# Editing a minibinder against a DinB-like protein

Let's begin with the surface the binder covers. Our target is a DinB-like domain-containing protein from a Phycisphaerae bacterium, and the binder lies across an acidic, glycine-rich loop, a short stretch of helix and a loop carrying arginines and isoleucines.

Here is the target, possibly one domain of the full protein: MDPSTLAQTVRYTEGLFTRFLEGFDEASRARQAPDLPNHPIWLLGHCGFSMNRVAAEFDGAPIAGDYYIEGDGSSGTPALFDITSIRIRSIPHDDPNLYPSLETGRACFHDAIERLANAAANSTRDWLQQEIDMHGTLLTRGDQVIRLCFHNGYHAGQLGDLRRAIGLPRVIA

And here is the starting binder, 69 residues long: MSEVEKIKRRIRFIKKNHKLSEEEKEWIEKQLEKIDEIAKDKEYDPEVIKEAKEIMEEIIDKLENDDFY

Predicted structure:
Amino acid sequence: MDPSTLAQTVRYTEGLFTRFLEGFDEASRARQAPDLPNHPIWLLGHCGFSMNRVAAEFDGAPIAGDYYIEGDGSSGTPALFDITSIRIRSIPHDDPNLYPSLETGRACFHDAIERLANAAANSTRDWLQQEIDMHGTLLTRGDQVIRLCFHNGYHAGQLGDLRRAIGLPRVIA
Amino acid sequence: MSEVEKIKRRIRFIKKNHKLSEEEKEWIEKQLEKIDEIAKDKEYDPEVIKEAKEIMEEIIDKLENDDFY
Repeated sequence: MDPSTLAQTVRYTEGLFTRFLEGFDEASRARQAPDLPNHPIWLLGHCGFSMNRVAAEFDGAPIAGDYYIEGDGSSGTPALFDITSIRIRSIPHDDPNLYPSLETGRACFHDAIERLANAAANSTRDWLQQEIDMHGTLLTRGDQVIRLCFHNGYHAGQLGDLRRAIGLPRVIA
Repeated sequence: MSEVEKIKRRIRFIKKNHKLSEEEKEWIEKQLEKIDEIAKDKEYDPEVIKEAKEIMEEIIDKLENDDFY
């Protein structure tokens, strides 16, 4: 598994993901549709946080404190995600004031992309081949990066569904 | 507010505002009861706070897994 190829793949997912943000703005960043609760600002924070968690295992630095606080789920600010409100299985709230600005969310996502890509690029092949036990599932460190590339695409698809539901143009025709 | 009470508030938020089965909600409630038991009259004890954090982290870890085991 080639470190530079993993890094290139991570960065490639950013361009596609952010194209799905076209048409959303600060007023619509927490907009939902029926049965589509995952809104743009939640998706940016959730994907950014997921990438930061894996990157921290690679590079040994803390999760980026510039964008996150550990609160009770209601402690988000214009500059900070409350981690409890954006974890997997969390139900996004429709009040945009519980989340950062869209501008901050985009910066958070971009910095997480670059951090994970750099962590992958700086890895040895031995590190990438190391097996870990993720709650009963055996996977390699390299597989963690691959799963996050898929995860970004999966959530970009949720933006695509939301765009259709609210009448925004298709990104991929 | 004490650290133990902050931890309990976060766990209650998770129980209320996450996609959970009835079994998962019941299991989380039992974790809250464990915290109440260890913190009775000792909520400022550093070892009690540490144990409460470990319980919260176990809850979070199981939710980030596809299955409870």

Every structure and outcome here comes from computation, with nothing measured in the laboratory. Each variant is made from the best design so far, which we call the reference, and compared with it. Edits always name binder residues.

## F13N+N17S

We start in the binder's first helix. F13 rests on the target's D72, G73 and T84, while N17 makes a backbone-to-backbone hydrogen bond with target I91. Basically, F13N+N17S pushes predicted binding nowhere, and we keep the starting design.

S17 retains the backbone bond, which needs no particular side chain. N13 gives up G73 and T84 but hydrogen-bonds to D72, so polar contacts may compensate for the lost ring.

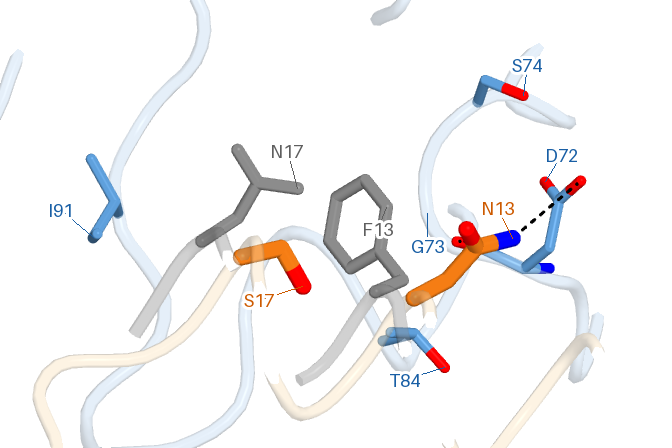
F13N+N17S near target D72, G73, T84 and I91, with old side chains in gray, new ones in orange and target residues in blue. Dashes in these pictures mark polar contacts in a single prediction; some don't hold up in repeat predictions, and the text doesn't count them.

## I60A+D61R+E64M

Now look at the third helix and the tail beyond it. I60 leans on target R87, D61 hydrogen-bonds to H135, and E64 forms salt bridges with R53 and R87 while touching I88. Modeling suggests that, upon I60A+D61R+E64M, the binder loses a great deal of affinity.

No reliable placement emerges. Removing two acids and adding an arginine plausibly suits this basic patch poorly, though we cannot single out one edit.

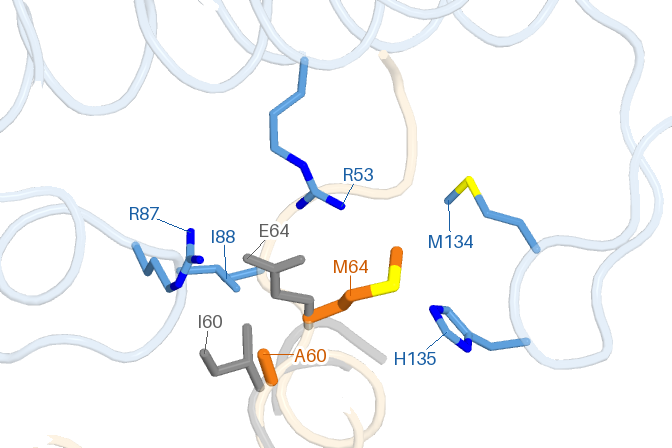
E64M and I60A overlaid on the reference pose, near target R53, R87, I88 and H135.

## K19V+L63F+E64G

K19 bonds to target R89 through the backbone and touches I91. L63 lies against R89, and E64 pairs with R53 and R87. After K19V+L63F+E64G, the binder is predicted to hold on more loosely than the reference does.

The pose is uncertain. Glycine cannot make salt bridges, and phenylalanine might crowd R89, but either explanation is a guess.

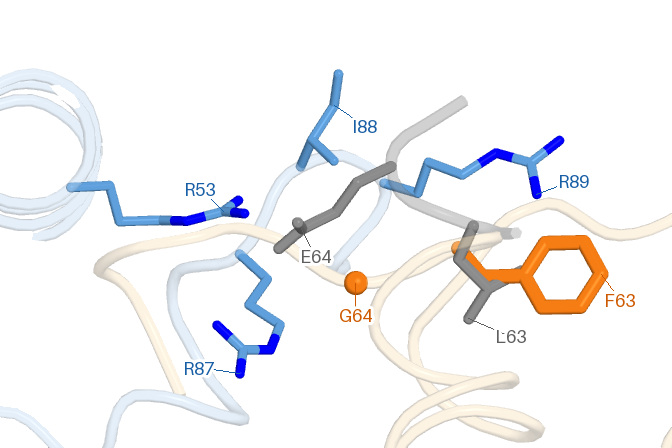
E64G and L63F overlaid on the reference pose, near target R53, R87, I88 and R89.

## R10E+F13Y

In the first helix, R10 forms a salt bridge with target E70, hydrogen-bonds to the backbone of E70 and G71, and touches D72 and T84. F13 covers D72, G73 and T84. Against the target, the R10E+F13Y variant performs on par with the reference in the model, so neither edit is kept.

Y13 covers the same residues. E10 hydrogen-bonds to T84 and pairs with R87, which binder E64 releases. With both charges nearby, position 10 can apparently swap one partner for another.

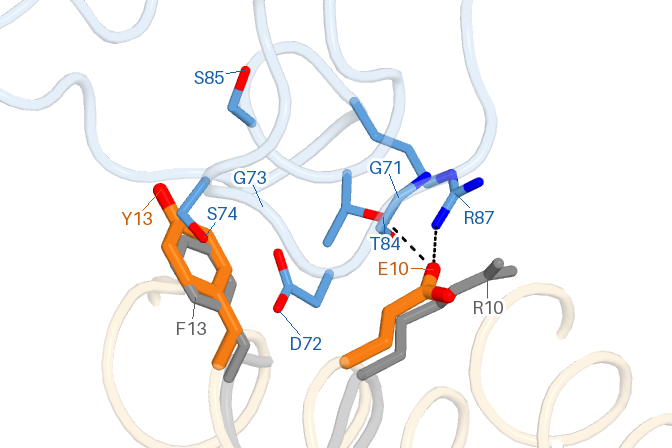
R10E+F13Y beside target D72, G73, T84 and R87.

## F13E+E24T

This pair changes F13, over target D72, G73 and T84, and E24, which forms a salt bridge with R89 from the second helix. F13E+E24T appears to impair predicted binding severely.

We get no trustworthy pose. Glutamate would put negative charge beside D72, while threonine cannot sustain the salt bridge, and both could contribute.

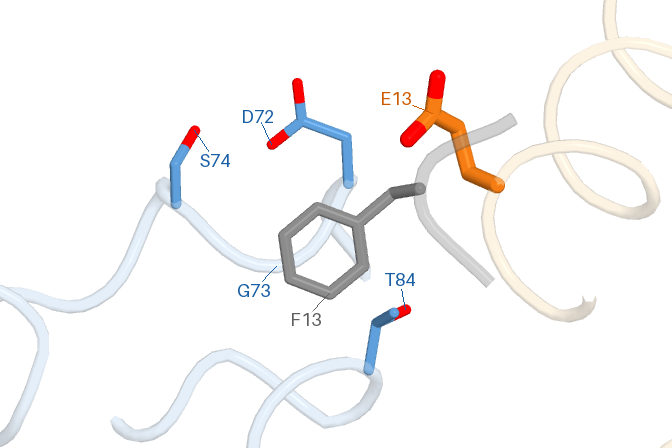
F13E beside target D72, G73, S74 and T84.

## F13L

Here leucine alone replaces the ring lying on target D72, G73 and T84. Basically, F13L pushes computed binding downward.

The binder's placement becomes unclear. Hydrophobicity evidently isn't enough: leucine offers neither a flat face to lay against a glycine nor the hydrogen bonds that asparagine makes.

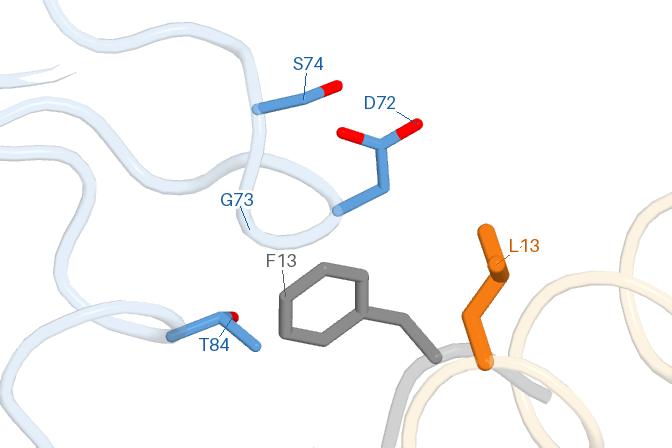
F13L beside target D72, G73, S74 and T84.

## F13I+L63F

Next come F13, on the target's acidic loop and T84, and L63, against R89. Modeling suggests that, upon F13I+L63F, affinity falls sharply.

Without a dependable pose, we can only infer that isoleucine shares leucine's problem. L63F has now appeared in two losing variants, but never alone.

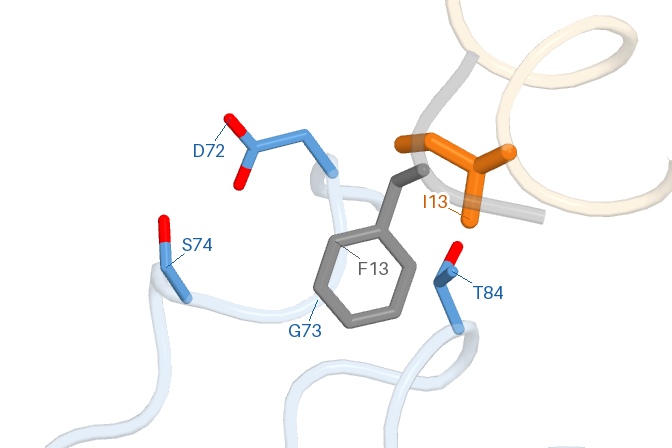
F13I beside target D72, G73, S74 and T84.

## R10M+F13Y

We return to R10, with its bonds to target E70 and G71, and F13, over D72, G73 and T84. After R10M+F13Y, the binder is expected to hold on more tightly, and this becomes the reference.

M10 simply rests on T84. Y13 keeps the old ring's contacts, reaches S85 and hydrogen-bonds to the backbone of G73. Elsewhere, binder F68 meets target Y154, and E64 releases R87. Compare R10E+F13Y: with tyrosine in place, methionine does better than glutamate, perhaps because an uncharged chain sits more comfortably beside D72.

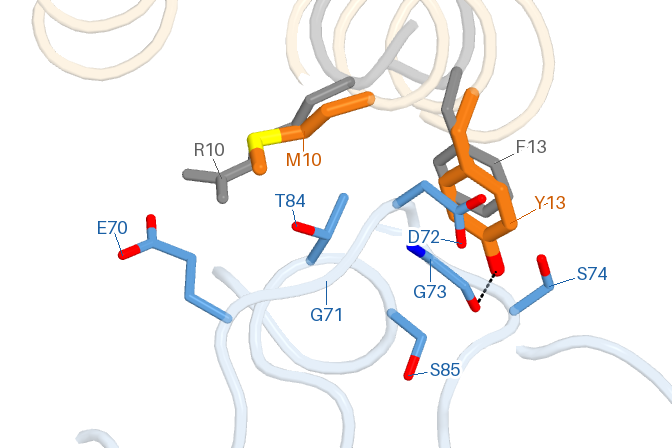
R10M+F13Y near target E70, G73, T84 and S85.

## Y69W

The binder's last residue, Y69, only grazes target R89. Against the target, the Y69W variant is predicted to perform better than the reference, and we carry it forward.

W69 settles against F150, H151 and Y154 on a target helix, although binder N65 loses touch with H135. This is a single edit, so tryptophan earns the credit. Its broad ring probably anchors the tail among those aromatic side chains.

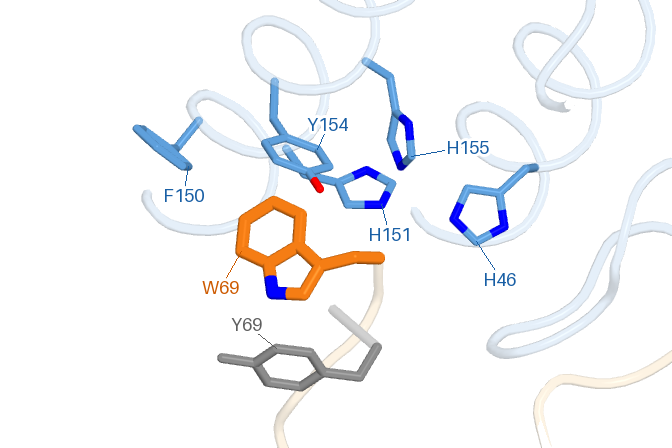
Y69W near target F150, H151 and Y154, with the old binder overlaid on the new pose.

## L63I+E64K

L63 touches target R89 and hydrogen-bonds to it through the backbone. E64 pairs with R53 and rests on H135. L63I+E64K appears to weaken modeled binding, so we set it aside.

I63 preserves the contacts with R89, and K64 still touches H135. But lysine puts a positive charge next to R53, making repulsion in place of a salt bridge the likeliest cause.

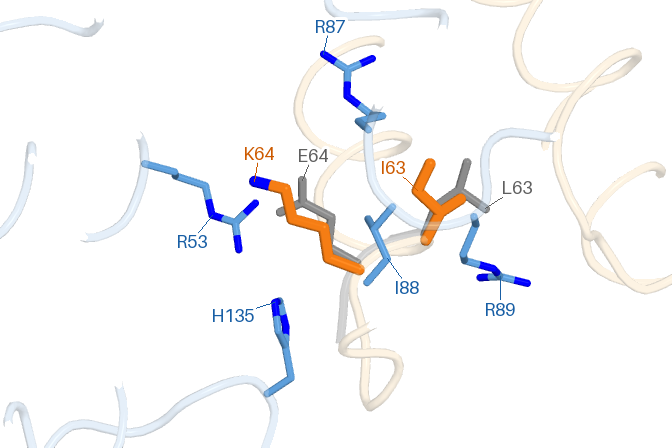
L63I+E64K near target R53, R87, R89 and H135.

## H18Y+D61E

H18, in the loop after the first helix, lies against target R89 and S90. D61 now only brushes H135. Basically, H18Y+D61E pushes predicted binding upward, and both edits join the reference.

Y18 keeps those neighbors, adds R87 and hydrogen-bonds to the backbone of T84, while E61 still makes little contact. That points toward tyrosine, whose ring can lie along arginines while its hydroxyl reaches farther, although the edits are not tested separately.

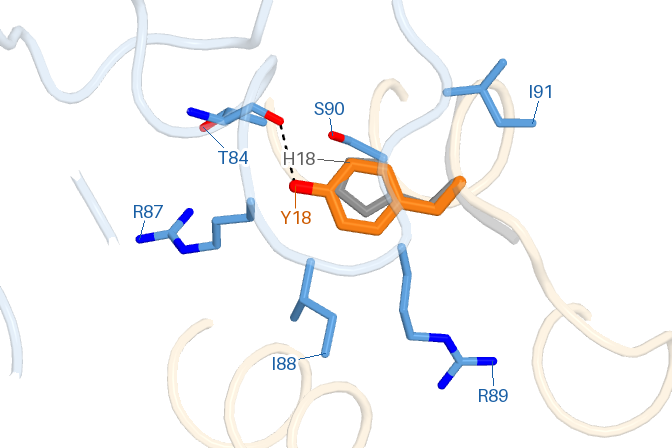
H18Y among target T84, R87, R89 and S90.

## Y13Q+L63Q+E64Q

Y13 covers target D72, G73, T84 and S85, L63 lies against R89, and E64 pairs with R53 while touching I88. Modeling suggests that, upon Y13Q+L63Q+E64Q, the binder loses much of its affinity.

No convincing pose remains. A ring, a hydrophobic contact and a charge disappear together, and we cannot divide the cost among them.

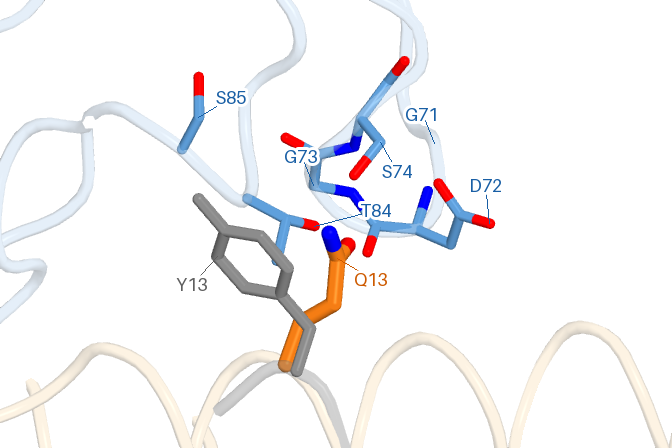
Y13Q overlaid on the reference pose, near target D72, G73, T84 and S85.

## Y13F+E64L+W69Y

Again we change Y13, on the acidic loop, T84 and S85, and E64, paired with R53. W69, currently against target R147, F150 and H151, changes too. After Y13F+E64L+W69Y, the modeled binder holds on more loosely than the reference.

F13 loses S85, L64 touches R87 and I88 without a salt bridge, and Y69 finds no stable partner. That fits the earlier gain from tryptophan, though all three edits may contribute.

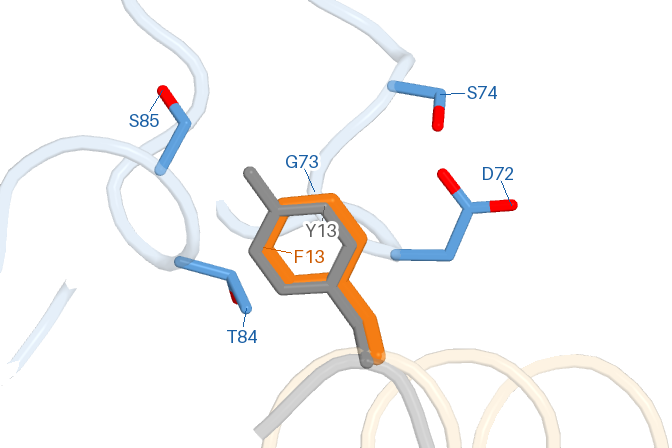
Y13F beside target D72, G73, T84 and S85.

## M10L+Y18E

M10 touches target E70 and T84. Y18 bonds to the backbone of T84 and lies against R87, R89 and S90. Against the target, the M10L+Y18E variant performs far worse than the reference in the prediction.

The pose is unresolved. You might expect glutamate to suit those arginines, but the ring's packing may matter more than charge. Leucine's branching could also play a part.

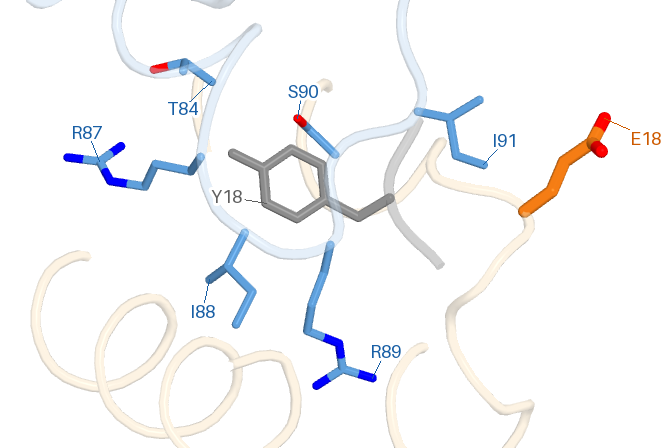
Y18E overlaid on the reference pose, near target T84, R87, R89 and S90.

## N65L

In this reference, the tail residue N65 rests on target H135. N65L appears to impair computed binding greatly.

L65 makes no lasting contact, and other contacts vanish: binder Y13 with target S85, L63 with R89, and E64 with I88. Perhaps leucine changes the tail's shape and shifts the binder, but the contacts alone don't explain so large a drop.

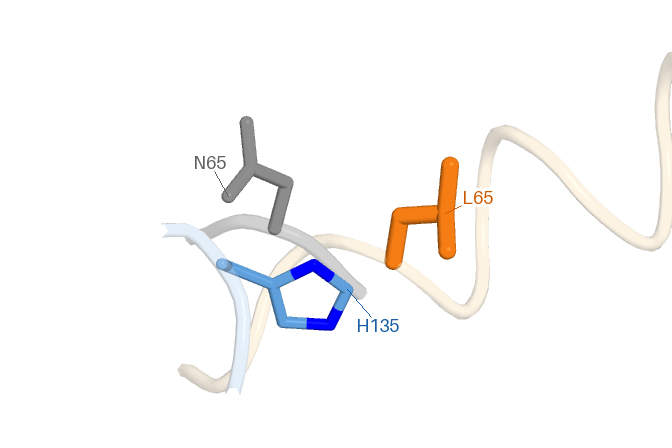
N65L beside target H135.

## I60L+N65S+F68Y

I60 leans on target R87, N65 on H135 and F68 on H151. Basically, I60L+N65S+F68Y pushes predicted binding upward, giving us a new reference.

L60 stays on R87, S65 only skims I88 and R89, and Y68 lies against R89. Binder E64 moves from I88 to H135, and D66 gains a salt bridge with target R147. The benefit may come from a rearranged tail, with no single edit isolated. Notice that position 65 can give up H135, so leucine's problem probably lies in its bulk or greasiness.

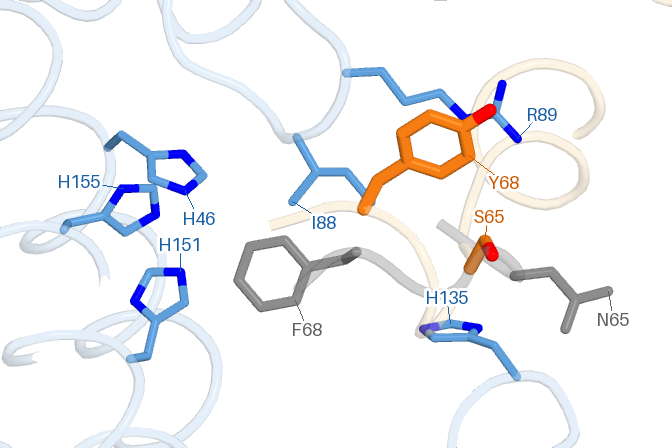
N65S and F68Y near target I88, R89, H135 and H151.

## M10K+E61S

M10 now touches target D72 and T84, and E61 hydrogen-bonds to H135. Modeling suggests that, upon M10K+E61S, the binder retains about the same affinity, so the reference stands.

K10 keeps those contacts and pairs with E70, but also sits near the positive R87. S61 has no consistent partner. The gains and losses may cancel.

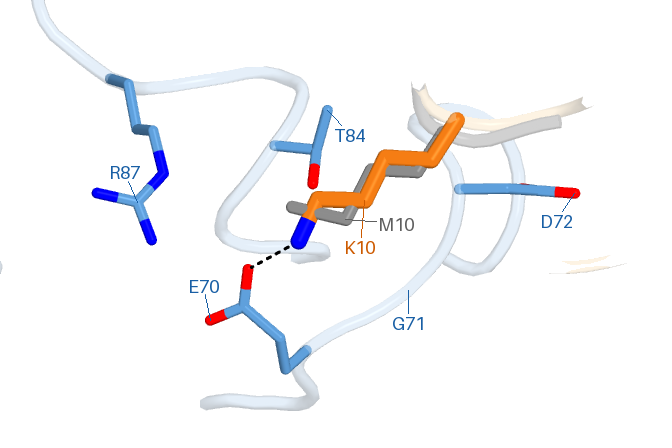
M10K near target E70, D72, T84 and R87.

## What this target wants

The best design carries R10M+F13Y+H18Y+I60L+D61E+N65S+F68Y+Y69W. It is predicted to bind far better than the start, with a confidently modeled interface.

Here is its sequence: MSEVEKIKRMIRYIKKNYKLSEEEKEWIEKQLEKIDEIAKDKEYDPEVIKEAKEIMEEILEKLESDDYW

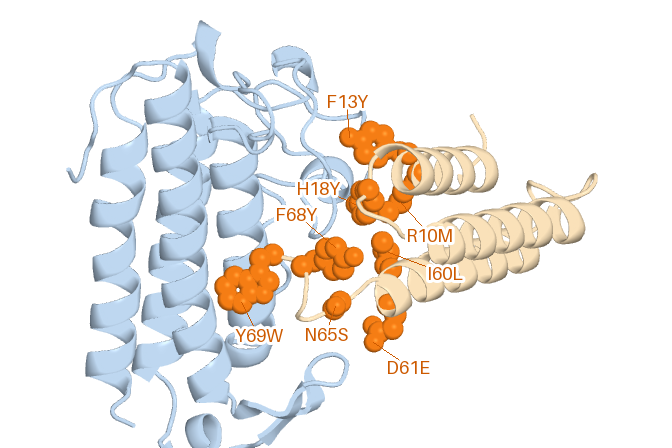
The final complex, with the target in pale blue, the binder in pale orange and side chains that differ from the start as orange spheres.

The predictions favor aromatic side chains at three binder positions: tyrosine at 13 over target G73 and T84, tyrosine at 18 against R87 and R89, and tryptophan at 69 against F150, H151 and Y154. Tryptophan has the cleanest evidence. Methionine suits position 10, though lysine seems tolerated.

They also favor acids facing the target's arginines: E64 with R53, E24 with R89 and D66 with R147. Every variant replacing E64 fares worse, although always with other edits. Backbone bonds from positions 17 and 19 hold target I91 and R89, while leucines at 60 and 63 lie along R87 and R89. Position 65 seems to prefer something small and polar.

The clearest things to avoid are leucine at 13 and at 65, each predicted to weaken binding on its own. On evidence from combined edits, the models also discourage isoleucine, glutamate or glutamine at 13, glutamate at 18, phenylalanine at 63 and a positive charge at 64.